User: What chemical problem does this site on an Enterobacteriaceae tail fiber assembly protein pose for a minibinder?

Target: MKCALIKNNQVMNIIEIDEGGINEFTGGQLILIPEDEVVDIGFSVDGDAFIPPPIPELTDDEIKQLNESKRKEKVAIAANYISKNSLDSKLMLGMLSDEDKRKHAQIITYIDDLNSMNWVPFQM

Starting binder: SPTILERLGDNPNRPFTDADYREFRSGPEIQVYESKGIRFAFGRAAISSREHLKASVEAMRAAIAAQ

Reply: The site is an exposed strand edge, where backbone groups need hydrogen-bond partners amid both greasy and polar side chains. The binder pairs its second strand with target I14 and E16, and lays its third helix along target M12 and F25. All structures and changes in binding described here are computed, not measured.

User: What do I47M and A59N do together?

Reply: Predicted binding is far stronger, and this becomes the working design. Binder loop residue 47 still rests on target I41. In the third helix, N59 keeps alanine's contact with target M12 and adds a hydrogen bond to target N13. Elsewhere, binder R25 gains a salt bridge to target E62, while binder Q67 loses its hydrogen bond to target T26. This round cannot separate the two mutations.

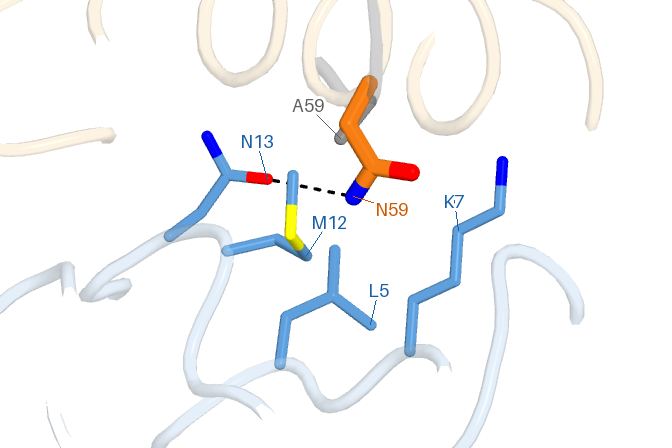
A59N beside target M12 and N13, with the old side chain gray, the new one orange and target residues blue. Only one of the repeated predictions is pictured each time, with dashes for its possible hydrogen bonds; the text counts only contacts that most of the models share.

User: What about N59T?

Reply: Predicted affinity is much lower, so N59 stays. Threonine touches target L5 and M12, but the hydrogen bond to target N13 disappears, as does binder R25's salt bridge. Asparagine's amide probably reaches a partner that the shorter hydroxyl cannot.

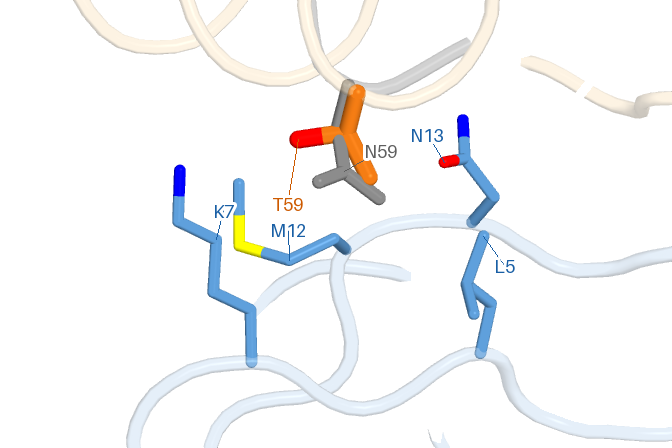
N59T near target L5, M12 and N13.

User: How do F40S, A41G, N59I and A66R fare?

Reply: They underperform badly in silico, with no reliable bound structure to show new contacts. Serine removes the ring lying against target N13 and I15, glycine may loosen the paired strand, and isoleucine lacks N59's amide. Any of these, or the helix-end arginine, could contribute.

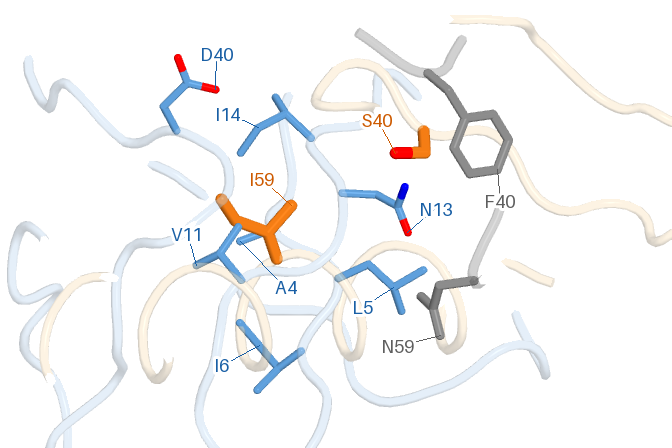
N59I and F40S laid onto the earlier pose, with target L5, N13 and I14.

User: And R25Q, I38Y, F42Q and N59H?

Reply: The predicted effect is strongly negative, and the binder's placement becomes uncertain. Strand residue I38 normally nestles among target I15, I17 and F25, where tyrosine may be too large. Histidine may also miss the bond to target N13, but no single cause is isolated.

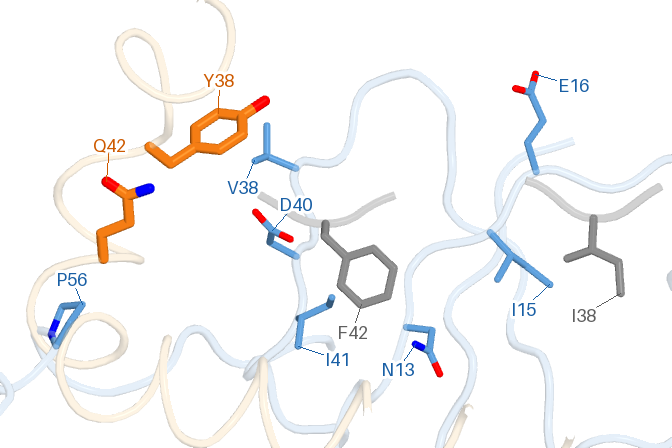
I38Y and F42Q overlaid on the earlier pose, with target N13, I15 and I41.

User: What does G43L do?

Reply: It makes predicted binding far weaker, leaving no trustworthy pose. This strand glycine only grazes target D40, so its contacts explain little. Leucine might lack room or disfavor the local backbone shape.

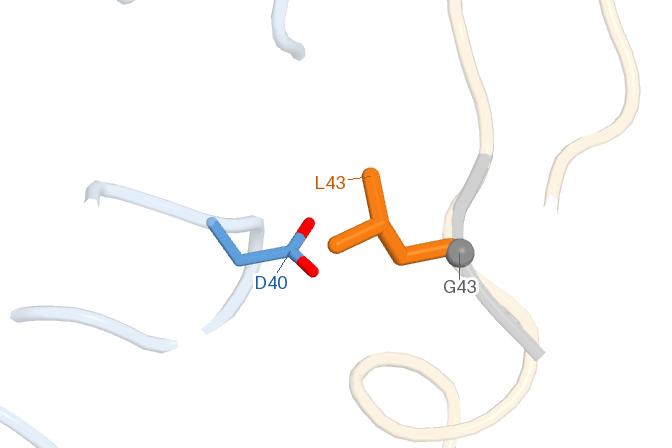
G43L placed on the earlier pose beside target D40.

User: And A46Y?

Reply: Predicted affinity is again much lower. This loop alanine sits against target D40, and an aromatic ring plausibly crowds that spot, though there is no dependable structure to confirm it.

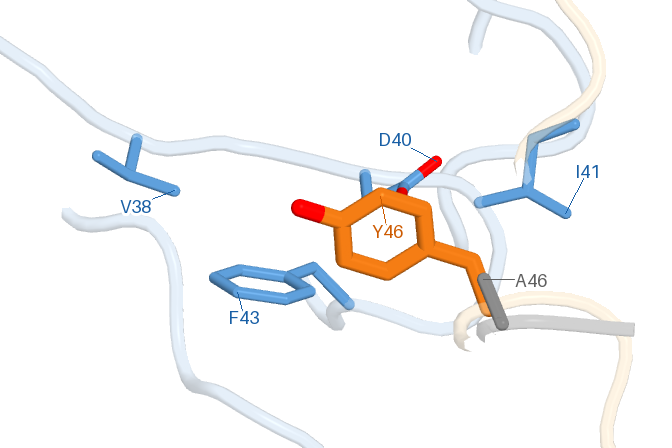
A46Y on the earlier pose, near target D40, I41 and F43.

User: What happens with A66P?

Reply: The variant underperforms heavily in silico and cannot be placed reliably. Near the end of the third helix, A66 hydrogen-bonds through its backbone to target T26. Proline lacks an amide hydrogen and restricts the backbone, probably distorting that turn.

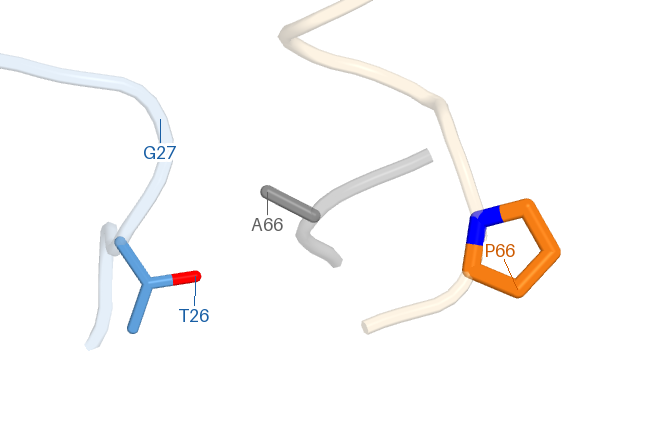
A66P on the earlier pose, beside target T26 and G27.

User: How about A41L?

Reply: Predicted affinity is higher, and L41 joins the working design. It keeps the strand's backbone bond to target I14, and now also packs against target I14 and E16, likely covering surface that alanine leaves exposed. Binder S56 and Q67 gain hydrogen bonds to target N13 and T26, respectively. Binder R25's salt bridge is lost, suggesting it is dispensable.

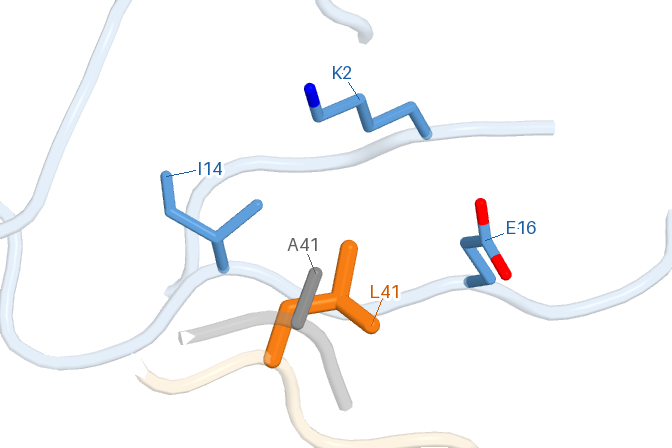
A41L with target K2, I14 and E16.

User: What follows from L41F with S56N?

Reply: Predicted binding is much weaker, with no settled pose. Phenylalanine may overfill leucine's place over target I14 and E16. Alternatively, asparagine may not fit where the small helix serine hydrogen-bonds to target M12 and N13.

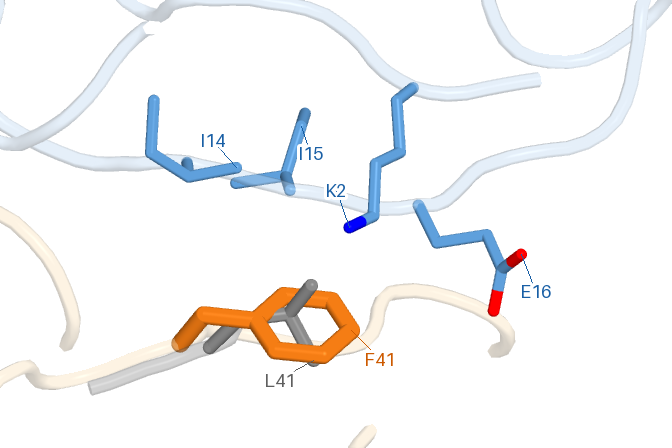
L41F with target K2, I14, I15 and E16.

User: And R25M, L41D, R50E and N59L?

Reply: This set has a large negative predicted effect, and its contacts are unresolved. Aspartate would replace leucine's packing with a negative charge beside target E16, while L59 cannot supply the side-chain bond to target N13. Binder helix residues R25 and R50 only brush the target beforehand, though E50 could repel target D60.

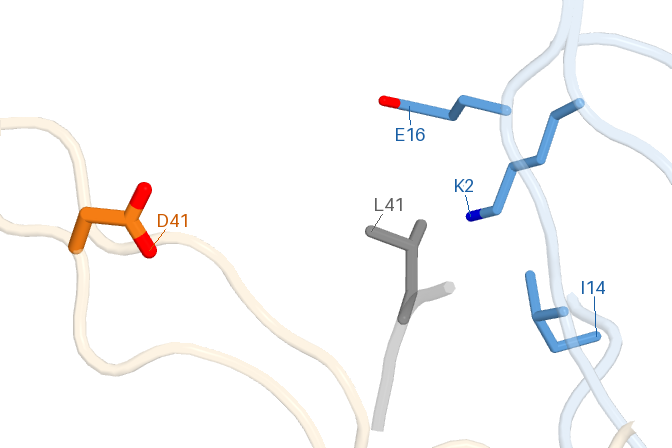
L41D laid onto the earlier pose, near target K2, I14 and E16.

User: What does A62E change?

Reply: Predicted binding is essentially unchanged, so the working design keeps alanine. This helix position goes from having no steady partner to a salt bridge with target K7. The attraction may merely repay the cost of taking both charges partly out of water.

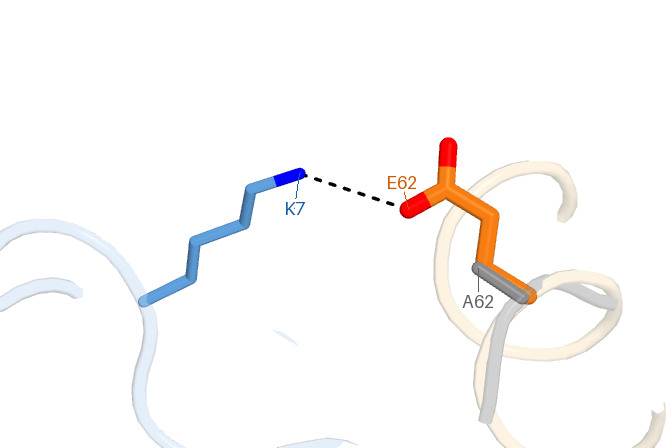
A62E and target K7.

User: What about A46G with N59T?

Reply: The pair underperforms in silico and is dropped. Glycine gives up the loop's contact with target D40. Threonine again trades the target N13 bond for contact with target L5, and binder S56 also loses a bond to N13. Since N59T is unfavorable alone, glycine's share is unclear.

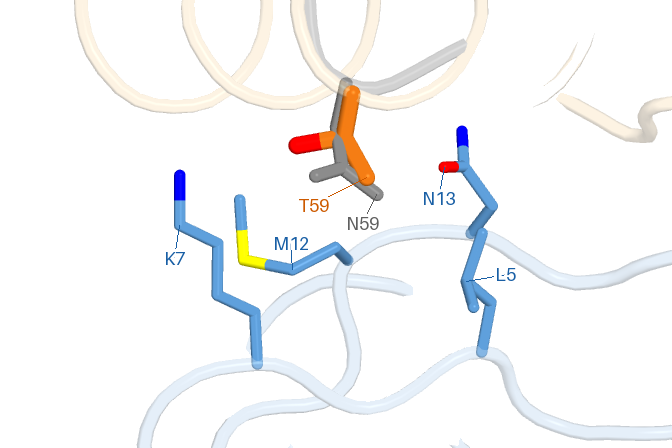
N59T among target L5, K7, M12 and N13.

User: How do R22M, F40L, F42L and N59T compare?

Reply: Predicted affinity is far lower, and no convincing complex emerges. Besides N59's amide, the binder loses the arginine touching target M124 and two strand rings. F40 lies against target N13 and I15 whereas F42 only skims N13, so F40 may be the costlier ring to lose.

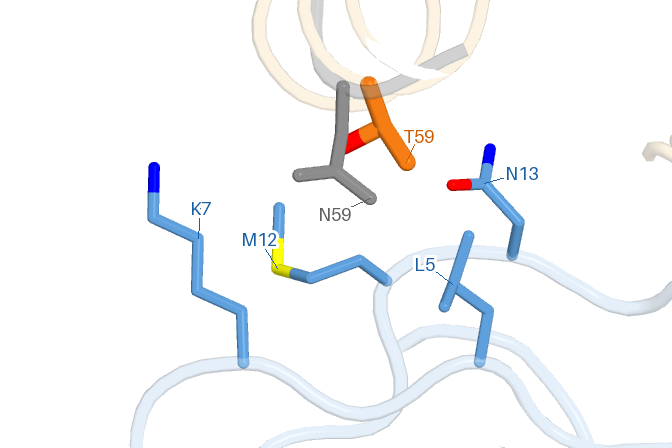
N59T overlaid on the earlier pose, with target L5, M12 and N13.

User: And R25F, G43S, H52Q and A62E?

Reply: Together they outperform the working design in silico, and all four are carried forward. In the third helix, Q52 reaches target I41, where histidine has no steady contact, and E62 pairs with target K7. Binder S43 lightly touches target D40, binder F25 has no lasting partner, and binder S56 loses one bond to target N13. Because A62E alone is neutral, Q52's packing is a plausible contributor, but it is not isolated.

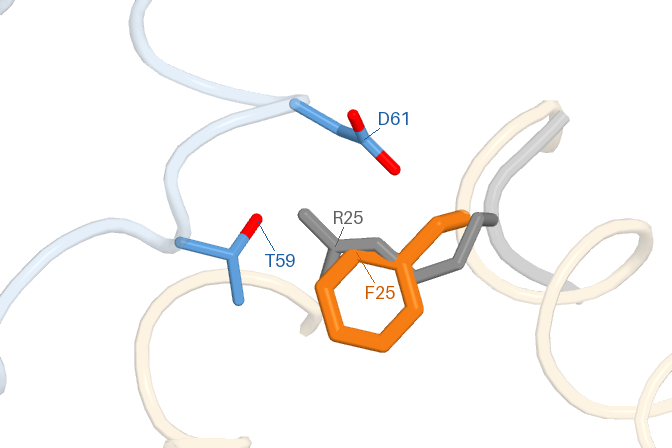
R25F with target T59 and D61.

User: What comes of F40L, S43R, A46W and A55I?

Reply: Predicted binding is far weaker, without a credible pose. Arginine and tryptophan both put bulk near target D40, echoing G43L and A46Y. Losing the F40 ring, or enlarging helix residue 55 beside target M12, could add to the damage.

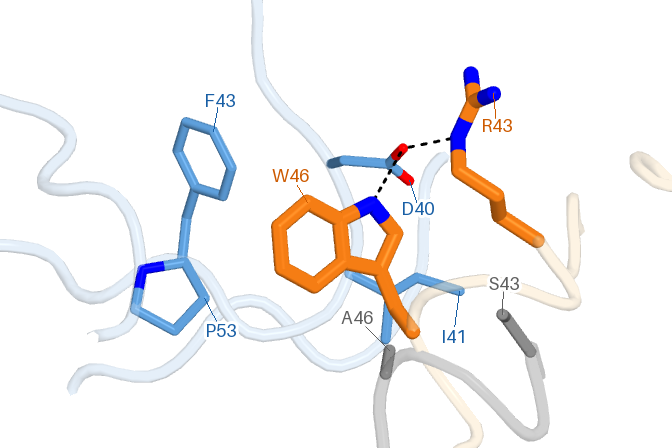
A46W and S43R near target D40, I41 and F43.

User: And I38T, F40N, S48R and N59L?

Reply: The predicted effect is sharply negative, and the bound arrangement is uncertain. Two hydrophobic strand residues turn polar, probably weakening the packing around target I15. Binder N59's amide goes too, while loop residue S48 has only a glancing contact with target P56 to lose.

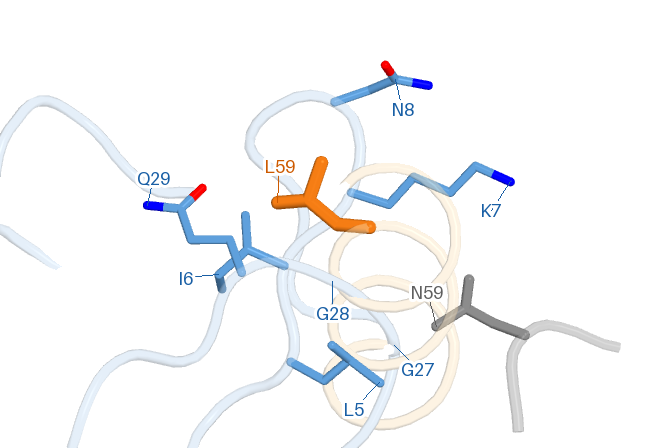
N59L placed on the earlier pose, with target L5, K7 and G27.

User: Which design ranks highest, and what does this target want?

Reply: The best carries R25F, A41L, G43S, I47M, H52Q, A59N and A62E. Its predicted binding is far stronger than the starting binder's, and its interface is modelled with confidence.

Best design: SPTILERLGDNPNRPFTDADYREFFSGPEIQVYESKGIRFLFSRAAMSSREQLKASVENMREAIAAQ

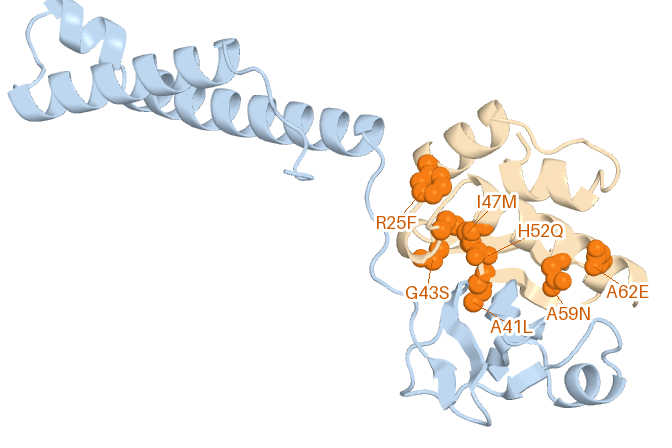
The whole complex, with the target pale blue, the binder pale orange and side chains that differ from the start as orange spheres.

The predictions favor a binder strand paired with target I14 and E16. Binder I38 and F40 supply hydrophobic cover around target I15, and R39 pairs with target E16, although none is varied alone. At binder position 41, leucine is preferred to alanine.

On the binder helix, they favor asparagine at 59, hydrogen-bonded to target N13, supported by a small polar S56. Binder M47 and Q52 cover target I41, though their individual value is unresolved, and the salt bridge to target K7 appears optional.

They disfavor bulky residues at binder positions 43 and 46, proline at 66 and threonine at 59. Less certainly, because the evidence comes from combined mutations, they also disfavor polar replacements at 38 and 40, and phenylalanine or aspartate at 41.